User: The target is Diphthamide biosynthesis protein 3: MSYDDVEIEDMEWNEELQAYTYPCPCGDLFQITKDDLKLGEEIARCPSCSLYITVIYNIEDFSDHNRNNKPLQPSNPQSLTVA

The starting antibody Fv, with heavy (HC) and light (LC) chains each numbered sequentially, is: VH: QVQLVQSGAEVKKPGSSVKVSCKASGGSLSNSQVSWVRQAPGQGLEWMGWIIIKYGVTNYAQKFQGRVIITADESSNTAYMELNSLKSEDTAVYYCAKTPDFEAHHRHGGGHLGFVIWGQGTMVTVSS VL: DIVLTQTPLSLPVSLGDQASISCRSSQSHYSSYYGNGLHWYLQKPGQSPKLLIYKTSNRESGVPDRFSGSGSGTDFTLKISRVEAEDLGVYFCSQETENPRETFGAGTKLELK

Predicted structure:
């Protein structure tokens, strides 16, 4: 069940999970791995419930051409105050 | 301010079931997580499970898995807890409680920021 | 599941005393969005529990500033700088567990000597 559409810049990289994360209303975290993003996946699922979000991102940032293999960080300060 | 009003006290026999209601007034429960918490006489608080009403998503404490069913009717702004196969140790006050509303895309996320509003409690007595 | 251990289980005080209540979690839990998920409640006799402190140290609206929460990792503390009669009752800590389940400590009864 879709909860929201989320820009990847509003998600947080989690080193332990090796995934981008976003808070779920159930109290867990929606997750999507960098490998899945490279494959064009856009659904981040909650491991504890049936909710999911659609991740809005530019696949070129994760293509095989991107040799910097670094996680994206939340960078838009206004994303914390507006959707 | 949202208020939670629960159904009245019940006396039950072992092996039966009870269904307690929790109706909100002064605001919608749709964007809330509602938990059920019980307290046996003279004892502490024991979390049973929650529902996210808008989505019908539930989670149950392992102890109650298979015996508890938490549901809601969004149109009547009411959550329910049903406990099956009652035993004398299920004698307790049953509370409903809600978290703050969750908000997509906003800094005040909602979710698990504590139970900000509690119902008055419903005494369920299980005796033969 | 996480186990929360509160100490002491009973805390006799005189009015005006400082009181300190400990809550220790069996494992560390932290989220950038929800912090430790550690909350404090007061239940007065014959009443429903009432939220005092959320996310370790944030006072709920209407809670006097004589209440303060602190802690990190597995060790958390609720302090009352000057106990008043309306503060008497049972204090519970709670924490969100790994499978977004809630756990309560056993409670600390704050009572007059």
């Amino acid at each position: 069940m879709s909860y929201d559409d989320v820009e990847i810049e509003d998600m947080e990289w989690n080193e332990e999970l090796q995934a981008y994360t976003y808070p779920c209303p159930c109290g867990d975290l929606f997750q999507i791995t960098k490998d899945d993003l490279k494959l064009g996946e856009e659904i981040a699922r909650c491991p504890s419930c049936s909710l999911y979000i659609t991740v809005i991102y530019n696949i070129e940032d994760f293509s095989d051409h991107n040799r910097n293999n670094k996680p994206l960080q939340p960078s838009n300060p206004q994303s914390l105050t507006v959707a | 301010q949202v208020q939670l009003v629960q159904s009245g006290a019940e006396v039950k026999k072992p092996g039966s079931s009870v269904k307690v209601s929790c109706k909100a007034s002064g605001g919608s429960l749709s964007n809330s997580q509602v938990s059920w918490v019980r307290q046996a006489p003279g004892q502490g608080l024991e979390w049973m499970g929650w529902i996210i009403i808008k989505y019908g998503v539930t989670n149950y404490a392992q102890k109650f898995q298979g015996r508890v069913i938490i549901t809601a009717d969004e149109s009547s702004n009411t959550a329910y807890m049903e406990l099956n196969s009652l035993k004398s140790e299920d004698t307790a006050v049953y509370y409903c409680a809600k978290t703050p509303d969750f908000e997509a895309h906003h800094r005040h996320g909602g979710g698990h920021l504590g139970f900000v509003i509690w119902g008055q409690g419903t005494m369920v007595t299980v005796s033969s | 599941d996480i186990v929360l251990t509160q100490t002491p289980l009973s805390l006799p005080v005189s009015l005006g005393d400082q009181a300190s209540i400990s809550c220790r979690s069996s494992q560390s839990h932290y989220s950038s969005y929800y912090g430790n998920g550690l909350h404090w409640y007061l239940q007065k006799p014959g009443q429903s529990p009432k939220l005092l402190i959320y996310k370790t140290s944030n006072r709920e609206s209407g809670v006097p500033d004589r209440f303060s929460g602190s802690g990190s990792g597995t060790d958390f503390t609720l302090k009352i700088s000057r106990v008043e009669a309306e503060d008497l009752g049972v204090y519970f800590c709670s924490q969100e567990t790994e499978n977004p389940r809630e756990t309560f400590g056993a409670g600390t009864k704050l009572e007059l000597k």

Model: All structures and effects on binding here are a prediction model's presumably reasonable guesses, not measurements.

User: What happens with HC I52->T, LC S31->Y and LC S32->R?

Model: The variant is expected to be a weaker binder. Neither it nor the start settles reliably on the target, so contacts cannot explain why. The start remains the working design.

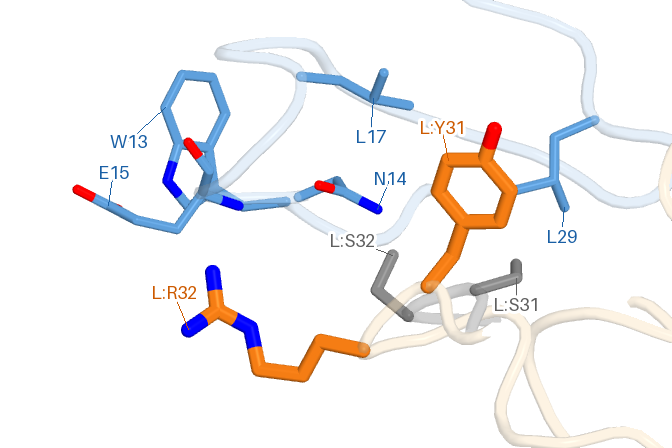
LC S31->Y and S32->R are shown with old side chains in gray, new ones in orange, and target residues including W13, N14 and E15 in blue. Throughout, dashed lines are the polar contacts of just the one model drawn; some don't hold up in repeat predictions, and the text doesn't count them.

User: What about HC H106->K with HC G111->Y?

Model: This pair is predicted to bind more tightly and gives the new working design. A credible pose emerges, with HC Y111 resting on target P25 and HC K106 grazing target Y22 and P23. An aromatic ring offers proline a surface that glycine cannot, which may help, though either CDR-H3 change could be responsible.

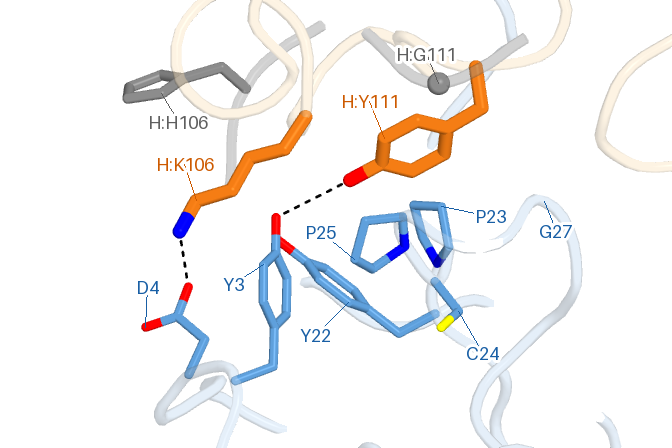
HC H106->K and G111->Y appear with target Y22, P23 and P25.

User: And HC Y111->L with LC N99->D?

Model: The modelled interaction gets much weaker. HC Y111 loses the ring that meets target P25, while LC N99, which skims target S48, becomes negatively charged. The variant's placement is too uncertain to show which matters.

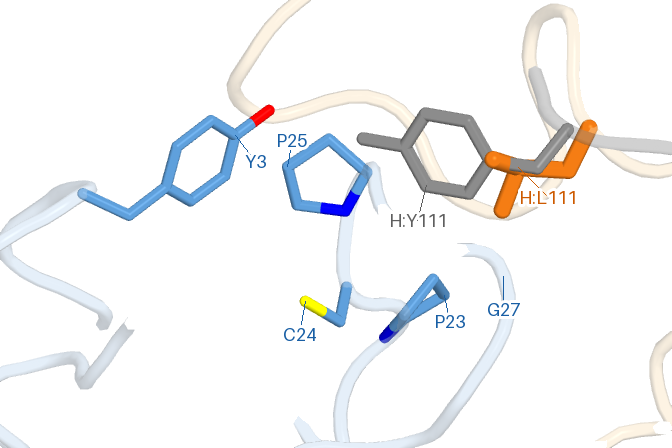
HC Y111->L is drawn beside target P23, P25 and G27.

User: How do HC F102->W, HC H105->W and LC P100->Q fare?

Model: They are computed to be strongly unfavorable. In the working design, HC F102 lies against target Y3 and P25, LC P100 meets target C26 and G27, and HC H105 has no consistent partner. Larger side chains may disrupt that fit, but there is no dependable new pose to check.

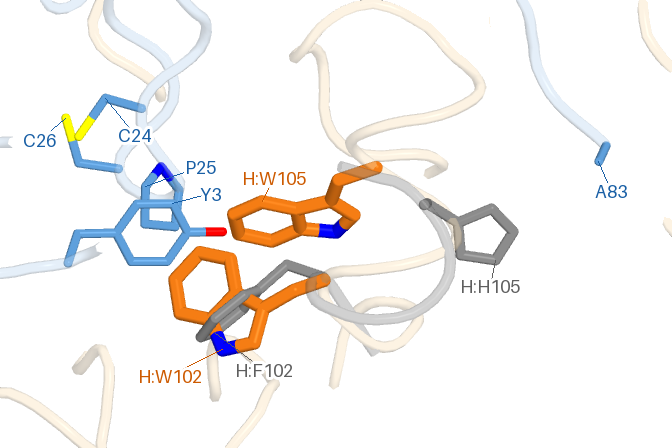
HC F102->W and H105->W are shown with target Y3, P25 and C26.

User: Suppose the trial is HC W50->F, HC L113->V and LC N99->W?

Model: That is predicted to diminish binding, and the pose becomes uncertain. HC W50 covers target C26, LC N99 brushes target S48, and HC L113 makes no regular contact. A smaller ring over the cysteine or crowding near the serine could be the cost.

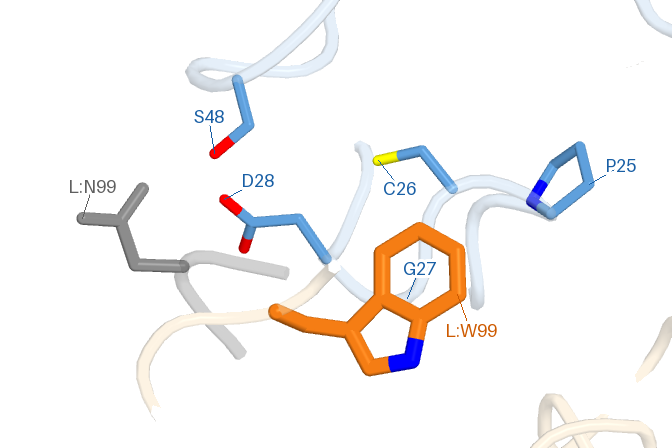
LC N99->W appears with target C26, D28 and S48.

User: What do LC Y34->W, Y54->F and E98->Y do?

Model: The result is expected to be a much weaker binder, with no reliable placement. Of the original residues, only LC Y34 steadily engages the target, touching P23, G27 and L29 and hydrogen bonding to the D28 backbone. Tryptophan is bulkier and lacks the hydroxyl, making this CDR-L1 change a plausible cause.

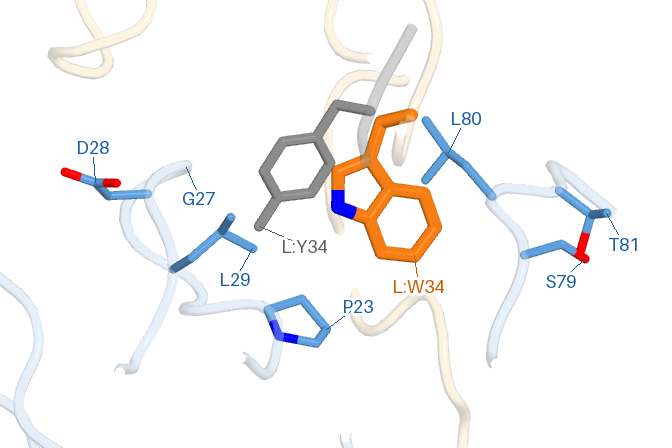
LC Y34->W is drawn with target P23, G27, D28 and L29.

User: And LC Y34->L with HC L113->V?

Model: This variant is predicted to bind more weakly. Its pose is unresolved, but a leucine side chain cannot reproduce tyrosine's hydrogen bond to target D28. HC L113 has no steady contact to lose, though an indirect effect is possible.

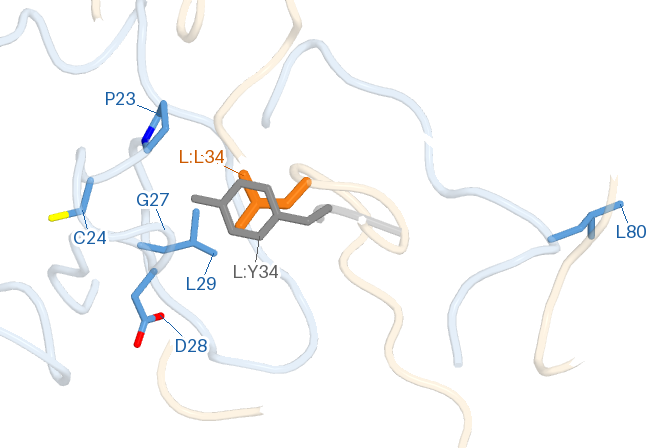
LC Y34->L is shown near target P23, D28 and L29.

User: What follows from HC I52->T, HC Y55->S and LC Y33->D?

Model: Predicted binding falls sharply, leaving no trustworthy pose. Beforehand, HC I52 contacts target P25 and C26, HC Y55 contacts target M1, Y3 and L51, and LC Y33 contacts target E12, P23 and L29. Small polar replacements probably give up much of this largely hydrophobic packing.

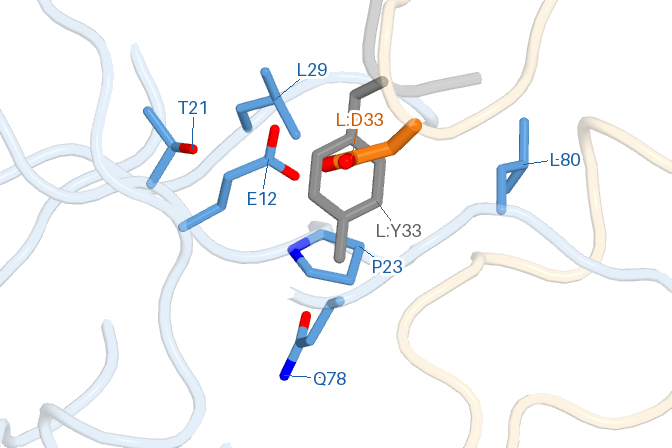
LC Y33->D appears with target E12, P23 and L29.

User: How about HC H108->F, HC L113->V and LC Y54->A?

Model: The combination is computed to be highly unfavorable. Contacts do not explain it: HC H108 only grazes target V82, the other two lack steady partners, and the variant cannot be placed with confidence.

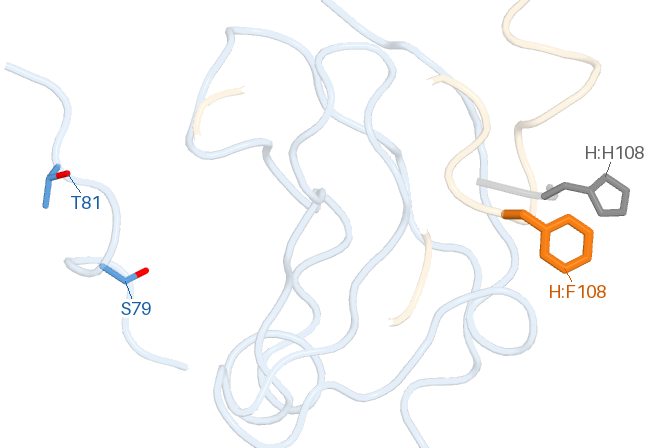
HC H108->F is drawn with target S79 and T81.

User: What about HC A104->P and G109->H?

Model: The modelled interaction gets stronger, and both changes enter the working design. Neither old residue holds a steady contact. Now the pose shifts, HC P104 sits against target Y3, and HC R107 gains a hydrogen bond to the target D10 backbone. Proline may stiffen CDR-H3 while offering the ring a nonpolar face. HC H109 finds no lasting partner, but could contribute indirectly.

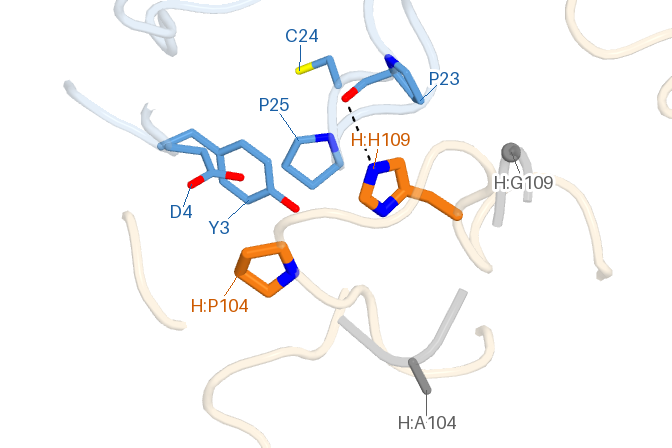
HC A104->P and G109->H are shown with target Y3, D4 and P23.

User: And HC V57->I, H109->G and Y111->L?

Model: Predicted binding is essentially unchanged, so the working design stays. HC I57 keeps valine's contacts with target C49 and L51, HC G109 skims target P23, and HC L111 meets target P23 and P25, whereas tyrosine by now touches G27. HC Q33 gains a hydrogen bond to the target P25 backbone, but HC R107 loses its bond to target D10, HC F102 leaves target Y3, and LC P100 leaves target D28. Gains and losses seem to cancel.

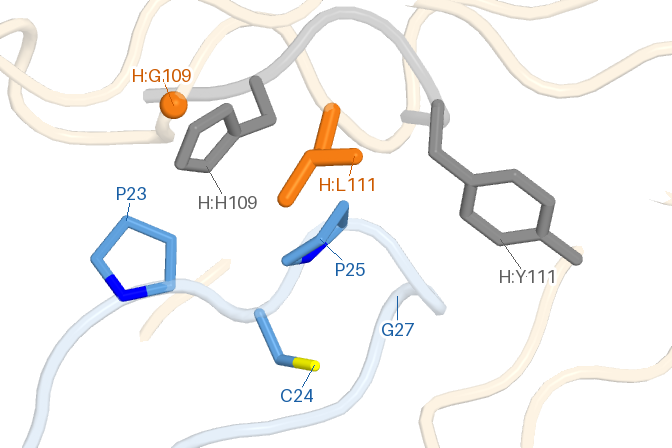
HC Y111->L and H109->G appear with target P23, P25 and G27.

User: What happens with HC H105->G and LC S31->N?

Model: They are predicted to diminish binding. HC G105 keeps a backbone hydrogen bond to target D4 but loses histidine's side-chain bond and packing there, and HC R107 lets go of target D10. LC position 31 has no steady contact either way. The combined losses may explain the result, without singling out either change.

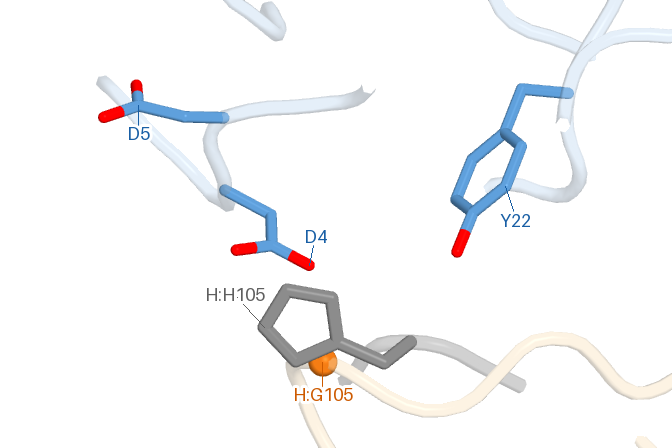
HC H105->G is drawn with target D4, D5 and Y22.

User: How does a trial of HC E103->R, LC Y33->N and LC Y34->W go?

Model: It is expected to give a far weaker binder, with no clear pose. HC E103 only brushes target Y3, whereas the two LC tyrosines together cover target E12, P23 and G27 through L29. Disturbing that patch and its backbone hydrogen bond is a likely cost, though the charge reversal may also matter.

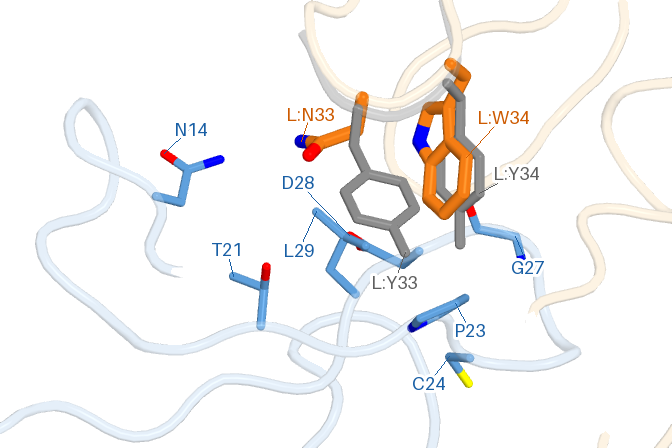
LC Y33->N and Y34->W are shown with target P23, D28 and L29.

User: What about HC V57->I, HC H105->G and LC Y33->E?

Model: Together they are predicted to boost binding, and they join the working design. The larger HC I57 reaches target M1 as well as C49 and L51. HC G105 again keeps only its backbone bond to target D4. LC E33 retains target P23 and L29 but leaves E12, perhaps because like charges repel. Elsewhere, LC N99 gains a hydrogen bond to target S48, while HC I52 loses target P25. The new contacts may outweigh the losses, but no single change can be credited.

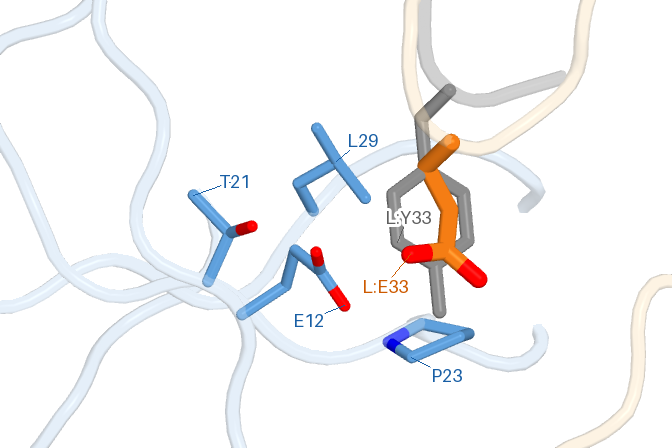
LC Y33->E appears with target E12, P23 and L29.

User: And LC S32->D with LC Y34->L?

Model: The modelled interaction gets weaker. LC L34 keeps only target L29, losing P23, G27 and D28 along with the hydrogen bond, and LC D32 loses serine's faint contact with target N14. HC Q33 gains a bond to the target P25 backbone, and HC I52 and Y111 pick up target P25 and P23 respectively, apparently without compensating.

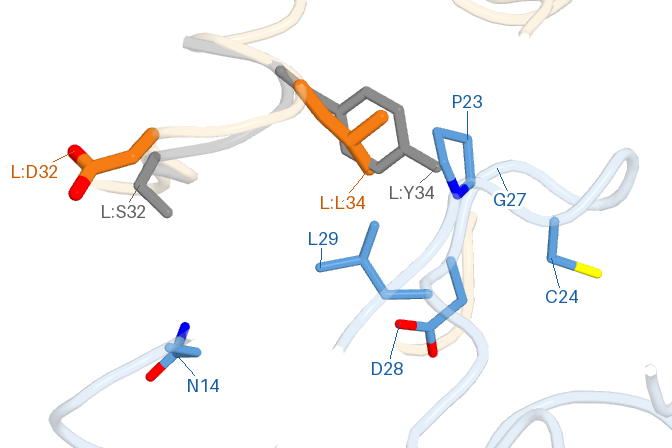
LC S32->D and Y34->L are drawn with target N14, D28 and L29.

User: Which design comes out best?

Model: The one carrying HC V57->I, A104->P, H105->G, H106->K, G109->H and G111->Y, plus LC Y33->E. It is predicted to bind far more tightly than the start, with moderate confidence in its interface: VH: QVQLVQSGAEVKKPGSSVKVSCKASGGSLSNSQVSWVRQAPGQGLEWMGWIIIKYGITNYAQKFQGRVIITADESSNTAYMELNSLKSEDTAVYYCAKTPDFEPGKRHHGYHLGFVIWGQGTMVTVSS VL: DIVLTQTPLSLPVSLGDQASISCRSSQSHYSSEYGNGLHWYLQKPGQSPKLLIYKTSNRESGVPDRFSGSGSGTDFTLKISRVEAEDLGVYFCSQETENPRETFGAGTKLELK

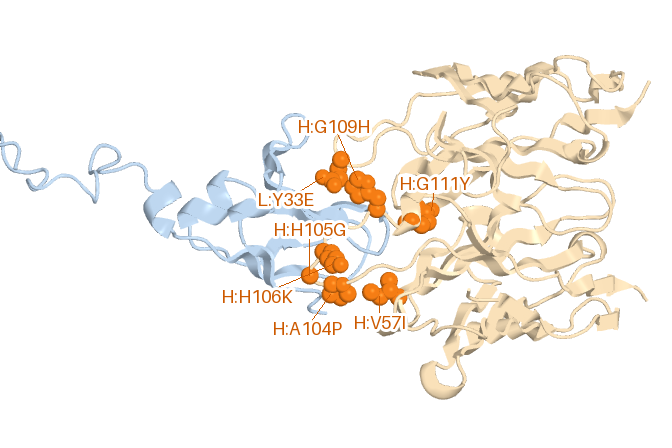
The whole complex shows the target in pale blue and the binder in pale orange, with side chains that differ from the start as orange spheres.

User: What does this target want from a binder?

Model: The predictions favor rings and nonpolar side chains around target P23 through L29, supplied by HC W50, I52, F102 and Y111 and LC P100. Polar groups on HC Q33, HC H112 and LC Y34 bond to that stretch's backbone. Tyrosine at LC 34 both packs and bonds, and every variant replacing it is computed to be unfavorable, though always alongside other changes.

They also favor hydrophobic cover for target M1, Y3, C49 and L51 from HC Y55, I57 and P104, with hydrogen bonds from the HC 105 backbone to target D4, HC R107 to target D10, and LC N99 to target S48.

HC 111 can accept leucine, and LC 33 glutamate, in some combinations. The predictions argue against swapping several packing residues for small polar ones, introducing tryptophan at the positions tried, or assuming that residues with little contact are free to change.